How can a binder grip a surface where greasy side chains, exposed backbone and charges of both signs lie close together? This site on peptidyl-tRNA hydrolase from Hyphomicrobiales, built mostly of helices and strands, poses that problem to a nanobody. All structures and outcomes here are computed from models of the interface, not measured.

The target sequence: MNGVAKEQRNKAGTAEAELRMWLFIRKDLPMPPGKLAAQAGHGYGTCLWLSNDRDPDLVSMYMSHAQAKIAVSVKNEVELLKCVEACKEGGLVAVAVKDAARTVFDKSTYTVGAVGPCFRKDLPKRVSRLRLFEAWQTQSN

The starting nanobody: QVQLVESGGGLVQAGGSLRLSCAASGSIRIIYEMGWYRQAPGKQRELVAAIIVFTGTEYADSVKGRFTLSRDNAKNTVYLQMNSLKPEDTAVYYCNVYSSRTYWGQGTQVTVSS

The predicted pose of the binder on its target:
Amino acid sequence: MNGVAKEQRNKAGTAEAELRMWLFIRKDLPMPPGKLAAQAGHGYGTCLWLSNDRDPDLVSMYMSHAQAKIAVSVKNEVELLKCVEACKEGGLVAVAVKDAARTVFDKSTYTVGAVGPCFRKDLPKRVSRLRLFEAWQTQSN
Amino acid sequence: QVQLVESGGGLVQAGGSLRLSCAASGSIRIIYEMGWYRQAPGKQRELVAAIIVFTGTEYADSVKGRFTLSRDNAKNTVYLQMNSLKPEDTAVYYCNVYSSRTYWGQGTQVTVSS
Repeated sequence: MNGVAKEQRNKAGTAEAELRMWLFIRKDLPMPPGKLAAQAGHGYGTCLWLSNDRDPDLVSMYMSHAQAKIAVSVKNEVELLKCVEACKEGGLVAVAVKDAARTVFDKSTYTVGAVGPCFRKDLPKRVSRLRLFEAWQTQSN
Repeated sequence: QVQLVESGGGLVQAGGSLRLSCAASGSIRIIYEMGWYRQAPGKQRELVAAIIVFTGTEYADSVKGRFTLSRDNAKNTVYLQMNSLKPEDTAVYYCNVYSSRTYWGQGTQVTVSS
């Protein structure tokens, strides 16, 4: 390993380290941890499924490395859907997950959204500015 | 490349019925969402009905009980059966497919006269 290899490894490692997925979690919709885990699985799994059909080399790179996943907060369902749509408009693979167990026709049951695999630099500003998810809102008003 | 062909629109009296169809053709292996949106003059495009993987079939509140979405997997086609049509249902109806990209049809006009 020489100095050129370290620089090249940093560039390749930076690209691989920045290849990530993002999960959008609504702060206004508390759910049991097991439910959140299942909804996240739907979001990430669907994005990987669709992405592999479009760009299998990208997915192979993501899956064979750290598979980084970043959970971020959105205020409510409206912002969730705006974030998902902005990602799609930017050419990214993104989905909004609806909880079928609540209702089939109630749009207020969209629980999470997901995007990727992709690079942070390719995220729309609406998404790249989101804060990490830490807690749900403590009051309904 | 994916192409969406809508058909079945037209002019109908209030209380009548129409059946829209949308055929997806081209190299598409995975469909996450397939269905219909509509846009009336001066209004935003809104969901009418869609079949979504893992979720099932979703309808707008304004069409529940009157419209039925069905799918023919062998033909990659969805059908929207619209019964008890109202003047408020007048709009351009757009087929929508999401896989790894969003695809829209060119739209078909539905006009419901009173």

Numbering runs sequentially along each chain, without an antibody scheme. Each round alters the best design so far, called the parent.

## Round 1: Positions 54, 100 and 102

The binder's Phe54 rests on target His42, Ser100 touches Leu50 and hydrogen-bonds through its backbone to Arg54, and Thr102 grazes Lys88. What happens if we change phenylalanine 54 to threonine, serine 100 to tyrosine and threonine 102 to aspartate?

The design comes out behind in the prediction. It has no reliable placement on the target, and no single replacement can be blamed.

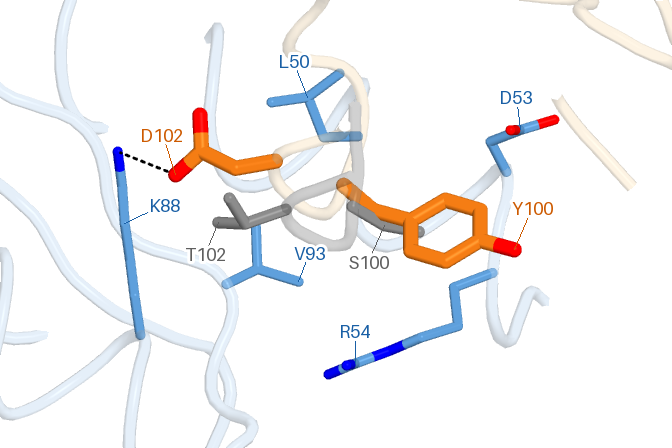
Serine 100 to tyrosine and threonine 102 to aspartate, with old side chains gray, new ones orange, and target residues including Leu50, Arg54 and Lys88 blue. In every panel, a dashed line is a polar contact in that particular model; the text counts only contacts that most of the models share.

## Round 2: Position 30

In CDR1, the first binding loop, Ile30 nestles against the target's Trp49, Leu50 and Asp53. How does isoleucine 30 to tyrosine fare?

It is computed to be unfavorable. The binding geometry becomes uncertain, perhaps because a broad, rigid ring fits poorly against this helix.

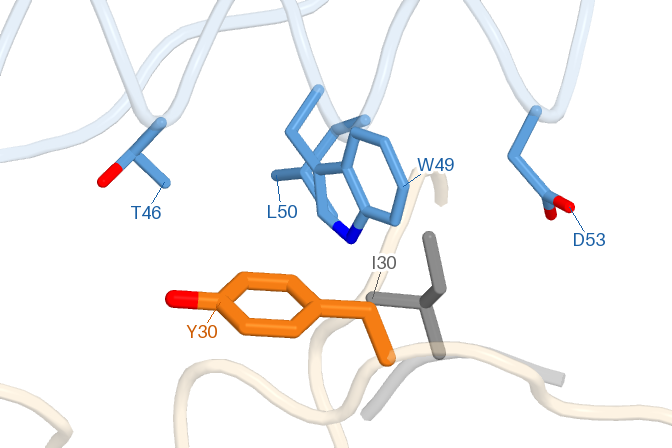
Isoleucine 30 to tyrosine, with target Thr46, Trp49, Leu50 and Asp53.

## Round 3: Position 52

Ile52 in CDR2 only brushes the target's Tyr110. What would you expect from isoleucine 52 to lysine?

The prediction hardly moves, so the parent stays. Lysine hydrogen-bonds to Tyr110, but losses elsewhere, including the bond from binder Tyr32 to the backbone of target Ala96, may cancel that gain.

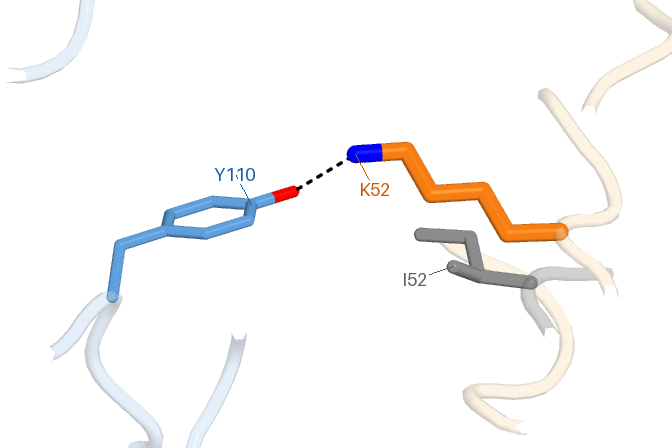
Isoleucine 52 to lysine, with target Tyr110.

## Round 4: Position 29

Arg29 in CDR1 forms a salt bridge with the target's Asp53. What follows from arginine 29 to leucine?

The variant is expected to be a weaker binder, and the model cannot place it with confidence. Leucine has no charge to offer aspartate, so losing the bridge is the likely cause.

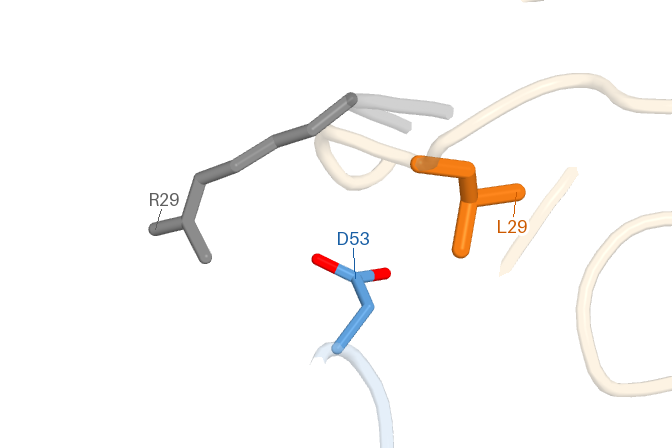
Arginine 29 to leucine, with target Asp53.

## Round 5: Position 30

Return to the binder's Ile30, lying against target Trp49, Leu50 and Asp53. What about isoleucine 30 to lysine?

The computed result is about level, and isoleucine stays. Lysine gives up Leu50 but still meets Trp49 and Asp53, adding a hydrogen bond to the Trp49 backbone. Its flexible chain probably adapts where tyrosine's ring cannot.

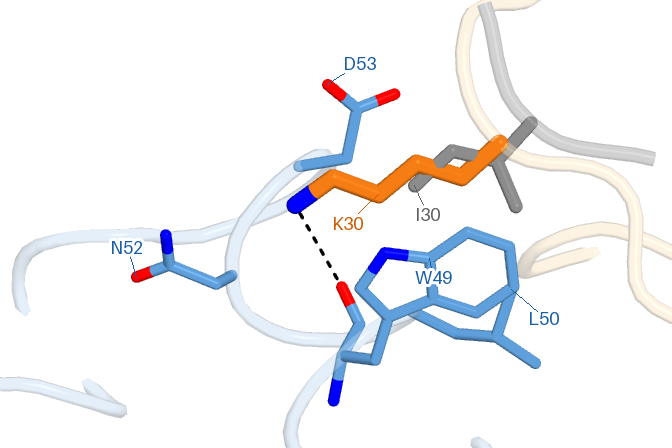
Isoleucine 30 to lysine, with target Trp49, Leu50, Asn52 and Asp53.

## Round 6: Positions 30, 99 and 100

The target's Leu50 meets binder Ile30, Ser100 and, faintly, Ser99, while Ser100 also bonds to target Arg54. Where do isoleucine 30 to leucine, serine 99 to phenylalanine and serine 100 to arginine take us?

This design falls far behind in the prediction, with no dependable bound arrangement. Added bulk and a positive charge beside Arg54 are plausible causes, though the replacements cannot be separated.

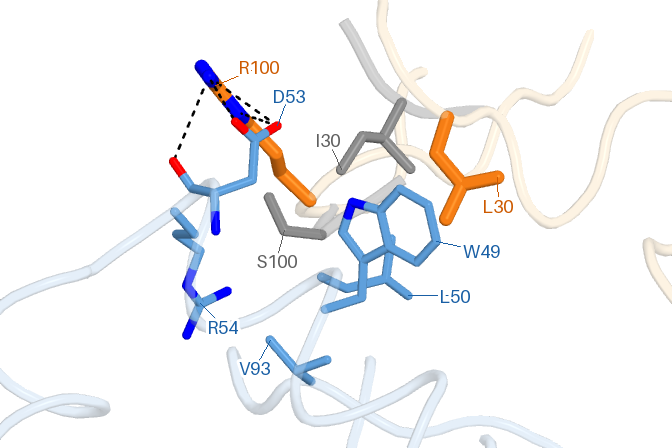
Serine 100 to arginine and isoleucine 30 to leucine, with target Trp49, Leu50, Asp53 and Arg54.

## Round 7: Position 58

Glu58 in CDR2 lies against the target's Lys98 in a salt bridge. What does glutamate 58 to glutamine do?

It is computed to be roughly neutral, and the parent stands. Glutamine keeps the packing and hydrogen-bonds to Lys98, while binder Val53 gains contact with target Trp49. An uncharged polar partner seems sufficient here.

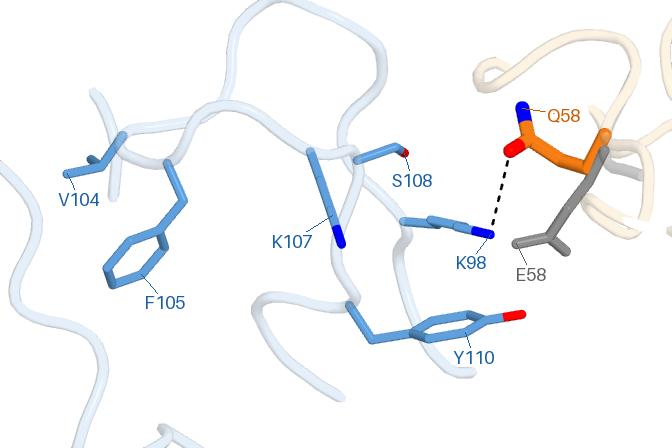
Glutamate 58 to glutamine, with target residues including Lys98 and Tyr110.

## Round 8: Position 55

Thr55 in CDR2 leans on the target's Lys98. How does the site respond to threonine 55 to tryptophan?

The design comes out ahead in the prediction and becomes the parent. Tryptophan spans target His42, Val97, Lys98 and Ala100, and binder Phe54 now reaches Trp49. The broader packing presumably outweighs two losses on the binder's side: Tyr32's bond to Ala96 and Tyr98's contact with Leu50.

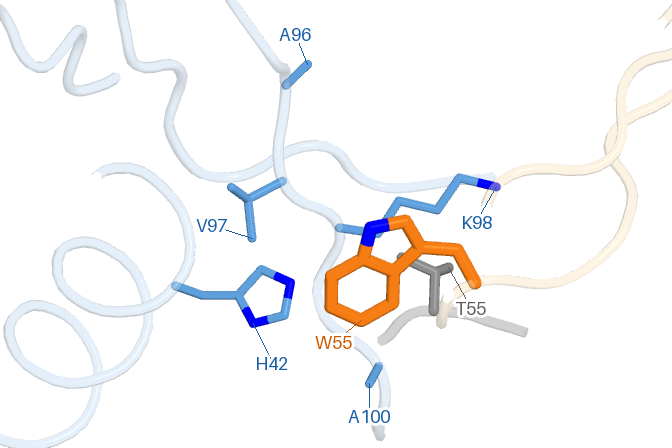
Threonine 55 to tryptophan, with target His42, Ala96, Val97, Lys98 and Ala100.

## Round 9: Positions 54, 98 and 101

The binder's Phe54 touches target His42 and Trp49, Tyr98 touches Lys88 and bonds to the Ala94 backbone, and Arg101 lies along Arg54. What comes of phenylalanine 54 to valine, tyrosine 98 to tryptophan and arginine 101 to lysine?

Together they are computed to be strongly unfavorable. No trustworthy complex emerges. Losing tyrosine's hydrogen bond could contribute, but this round does not isolate it.

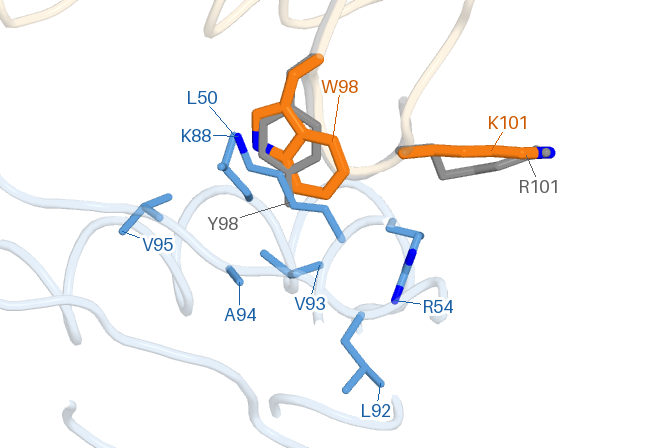
Tyrosine 98 to tryptophan and arginine 101 to lysine, with target residues including Arg54, Lys88 and Ala94.

## Round 10: Position 54

Consider the binder's Phe54 alone, against target His42 and Trp49. How does phenylalanine 54 to histidine compare?

The two are about even in the prediction, and phenylalanine is kept. Histidine makes no persistent contact with the target, suggesting that the phenyl ring's packing is not essential in this parent.

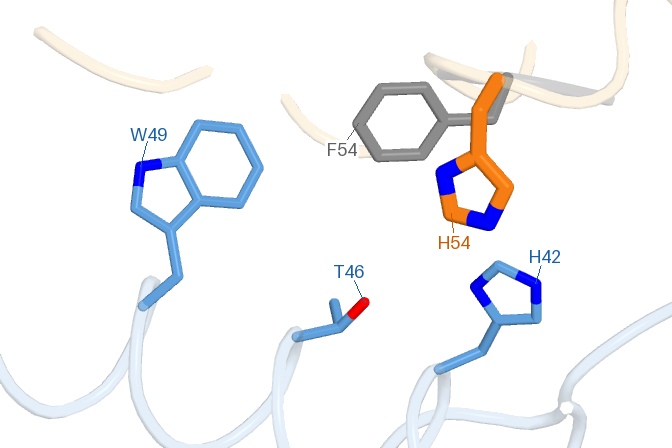
Phenylalanine 54 to histidine, with target His42, Thr46 and Trp49.

## Round 11: Positions 30, 54 and 99

Binder Ile30 and Phe54 both meet the target helix bearing Trp49, and Ser99 skims its Leu50. What do isoleucine 30 to leucine, phenylalanine 54 to isoleucine and serine 99 to threonine add up to?

A weaker binder is expected. Leu30 and Thr99 preserve their predecessors' contacts, while Ile54 merely grazes target Thr46. Since histidine also loses the packing at position 54 without a clear penalty, the contacts do not fully explain this result.

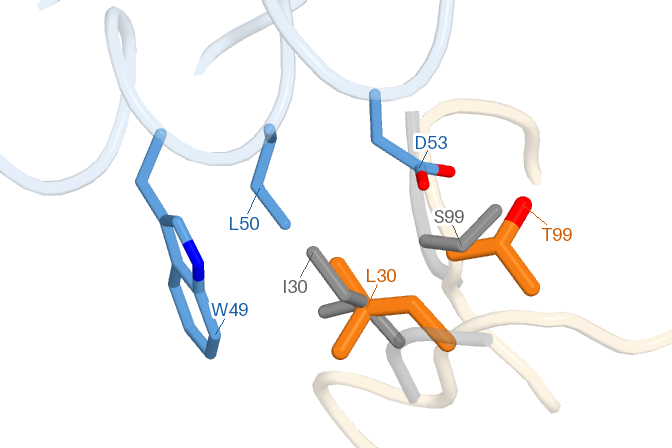
Isoleucine 30 to leucine and serine 99 to threonine, with target Trp49, Leu50 and Asp53.

## Round 12: Position 98

Tyr98 in CDR3 presses against target Lys88 and hydrogen-bonds to the backbone of Ala94. What is your guess for tyrosine 98 to asparagine?

The prediction puts it far behind and leaves its placement unresolved. Asparagine can form hydrogen bonds, but probably lacks the reach and flat surface that tyrosine brings to this spot.

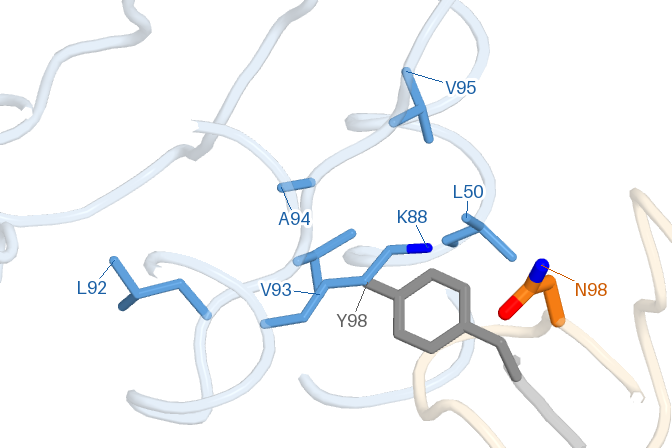
Tyrosine 98 to asparagine, with target residues including Lys88, Leu92 and Ala94.

## Round 13: Position 100

Ser100 in CDR3 touches target Leu50 and Arg54, bonding to the latter through its backbone. What happens with serine 100 to glycine?

The replacement is computed to be favorable and joins Trp55 in the parent. The packing disappears while the backbone bond survives. No new contact explains the gain, though glycine's flexibility may let the loop hold that bond with less strain.

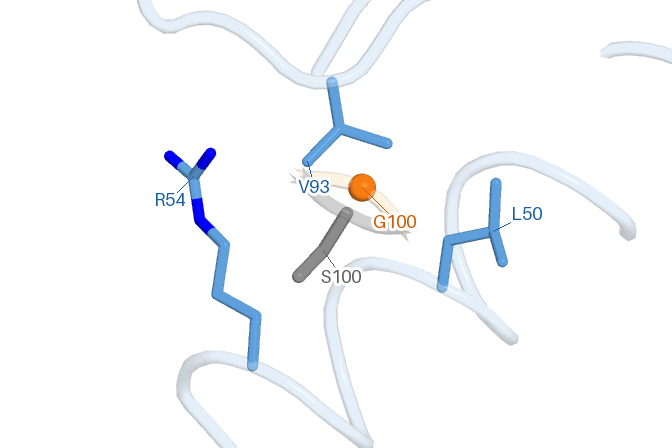
Serine 100 to glycine, with target Leu50, Arg54 and Val93.

## Round 14: Position 55

The binder's Trp55 covers target His42, Val97, Lys98 and Ala100. With Gly100 in place, what does tryptophan 55 to threonine do?

It makes little computed difference, so the parent retains tryptophan. Threonine again touches only Lys98. The large ring's earlier advantage may depend on the rest of the binder, although the contacts do not show how.

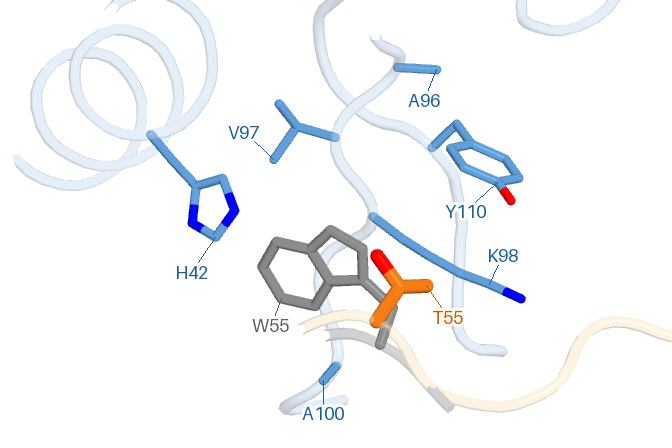
Tryptophan 55 to threonine, with target residues including His42, Val97, Lys98 and Ala100.

## Round 15: Positions 53, 55 and 102

The binder's Val53 has no lasting contact, Trp55 covers the patch around target Lys98, and Thr102 just reaches target Lys88. How do valine 53 to isoleucine, tryptophan 55 to threonine and threonine 102 to leucine fare together?

They come out ahead in the prediction, and all are kept. Ile53 brushes target Trp49, Thr55 holds Lys98, and Leu102 settles against Lys88 and Glu89. Leucine may suit the hydrocarbon stems of those charged residues, but the credit belongs to the combination.

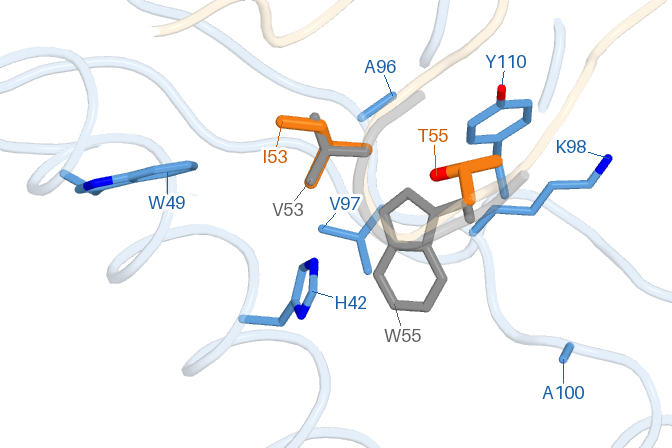
Tryptophan 55 to threonine and valine 53 to isoleucine, with target residues including His42, Trp49 and Lys98.

## What does this target want?

The best design overall comes from round 15 and is predicted to be far ahead of the start, with a confidently modelled interface. It carries valine 53 to isoleucine, serine 100 to glycine and threonine 102 to leucine.

Its sequence: QVQLVESGGGLVQAGGSLRLSCAASGSIRIIYEMGWYRQAPGKQRELVAAIIIFTGTEYADSVKGRFTLSRDNAKNTVYLQMNSLKPEDTAVYYCNVYSGRLYWGQGTQVTVSS

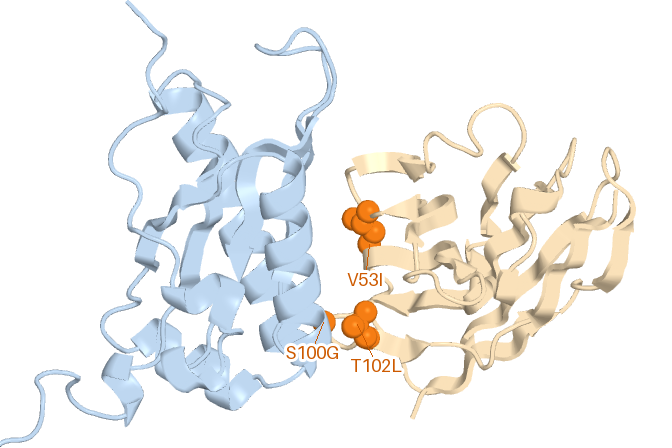
The whole final complex, with the target pale blue, the binder pale orange and side chains that differ from the start as orange spheres.

The predictions favor two anchors on the binder. One is tyrosine at 98, which in the final model lies against target Lys88 and bonds to the backbones of Leu92 and Ala94. The other is arginine at 29, paired with target Asp53. Binder Tyr32 also covers target Thr46, Leu50 and Val95, and Glu33 pairs with Lys88, though neither is tested by replacement.

Around those anchors, the models favor isoleucine or flexible lysine at binder position 30, glycine at 100, and the combination of Ile53, Thr55 and Leu102. They accept glutamate or glutamine at 58, phenylalanine or histidine at 54, and either threonine or tryptophan at 55 once Gly100 is present.

They argue against a short side chain at 98, a nonpolar one at 29 and tyrosine at 30. Bulky residues at 100 and branched ones at 54 also deserve caution, although these appear only alongside other replacements in designs computed to be unfavorable.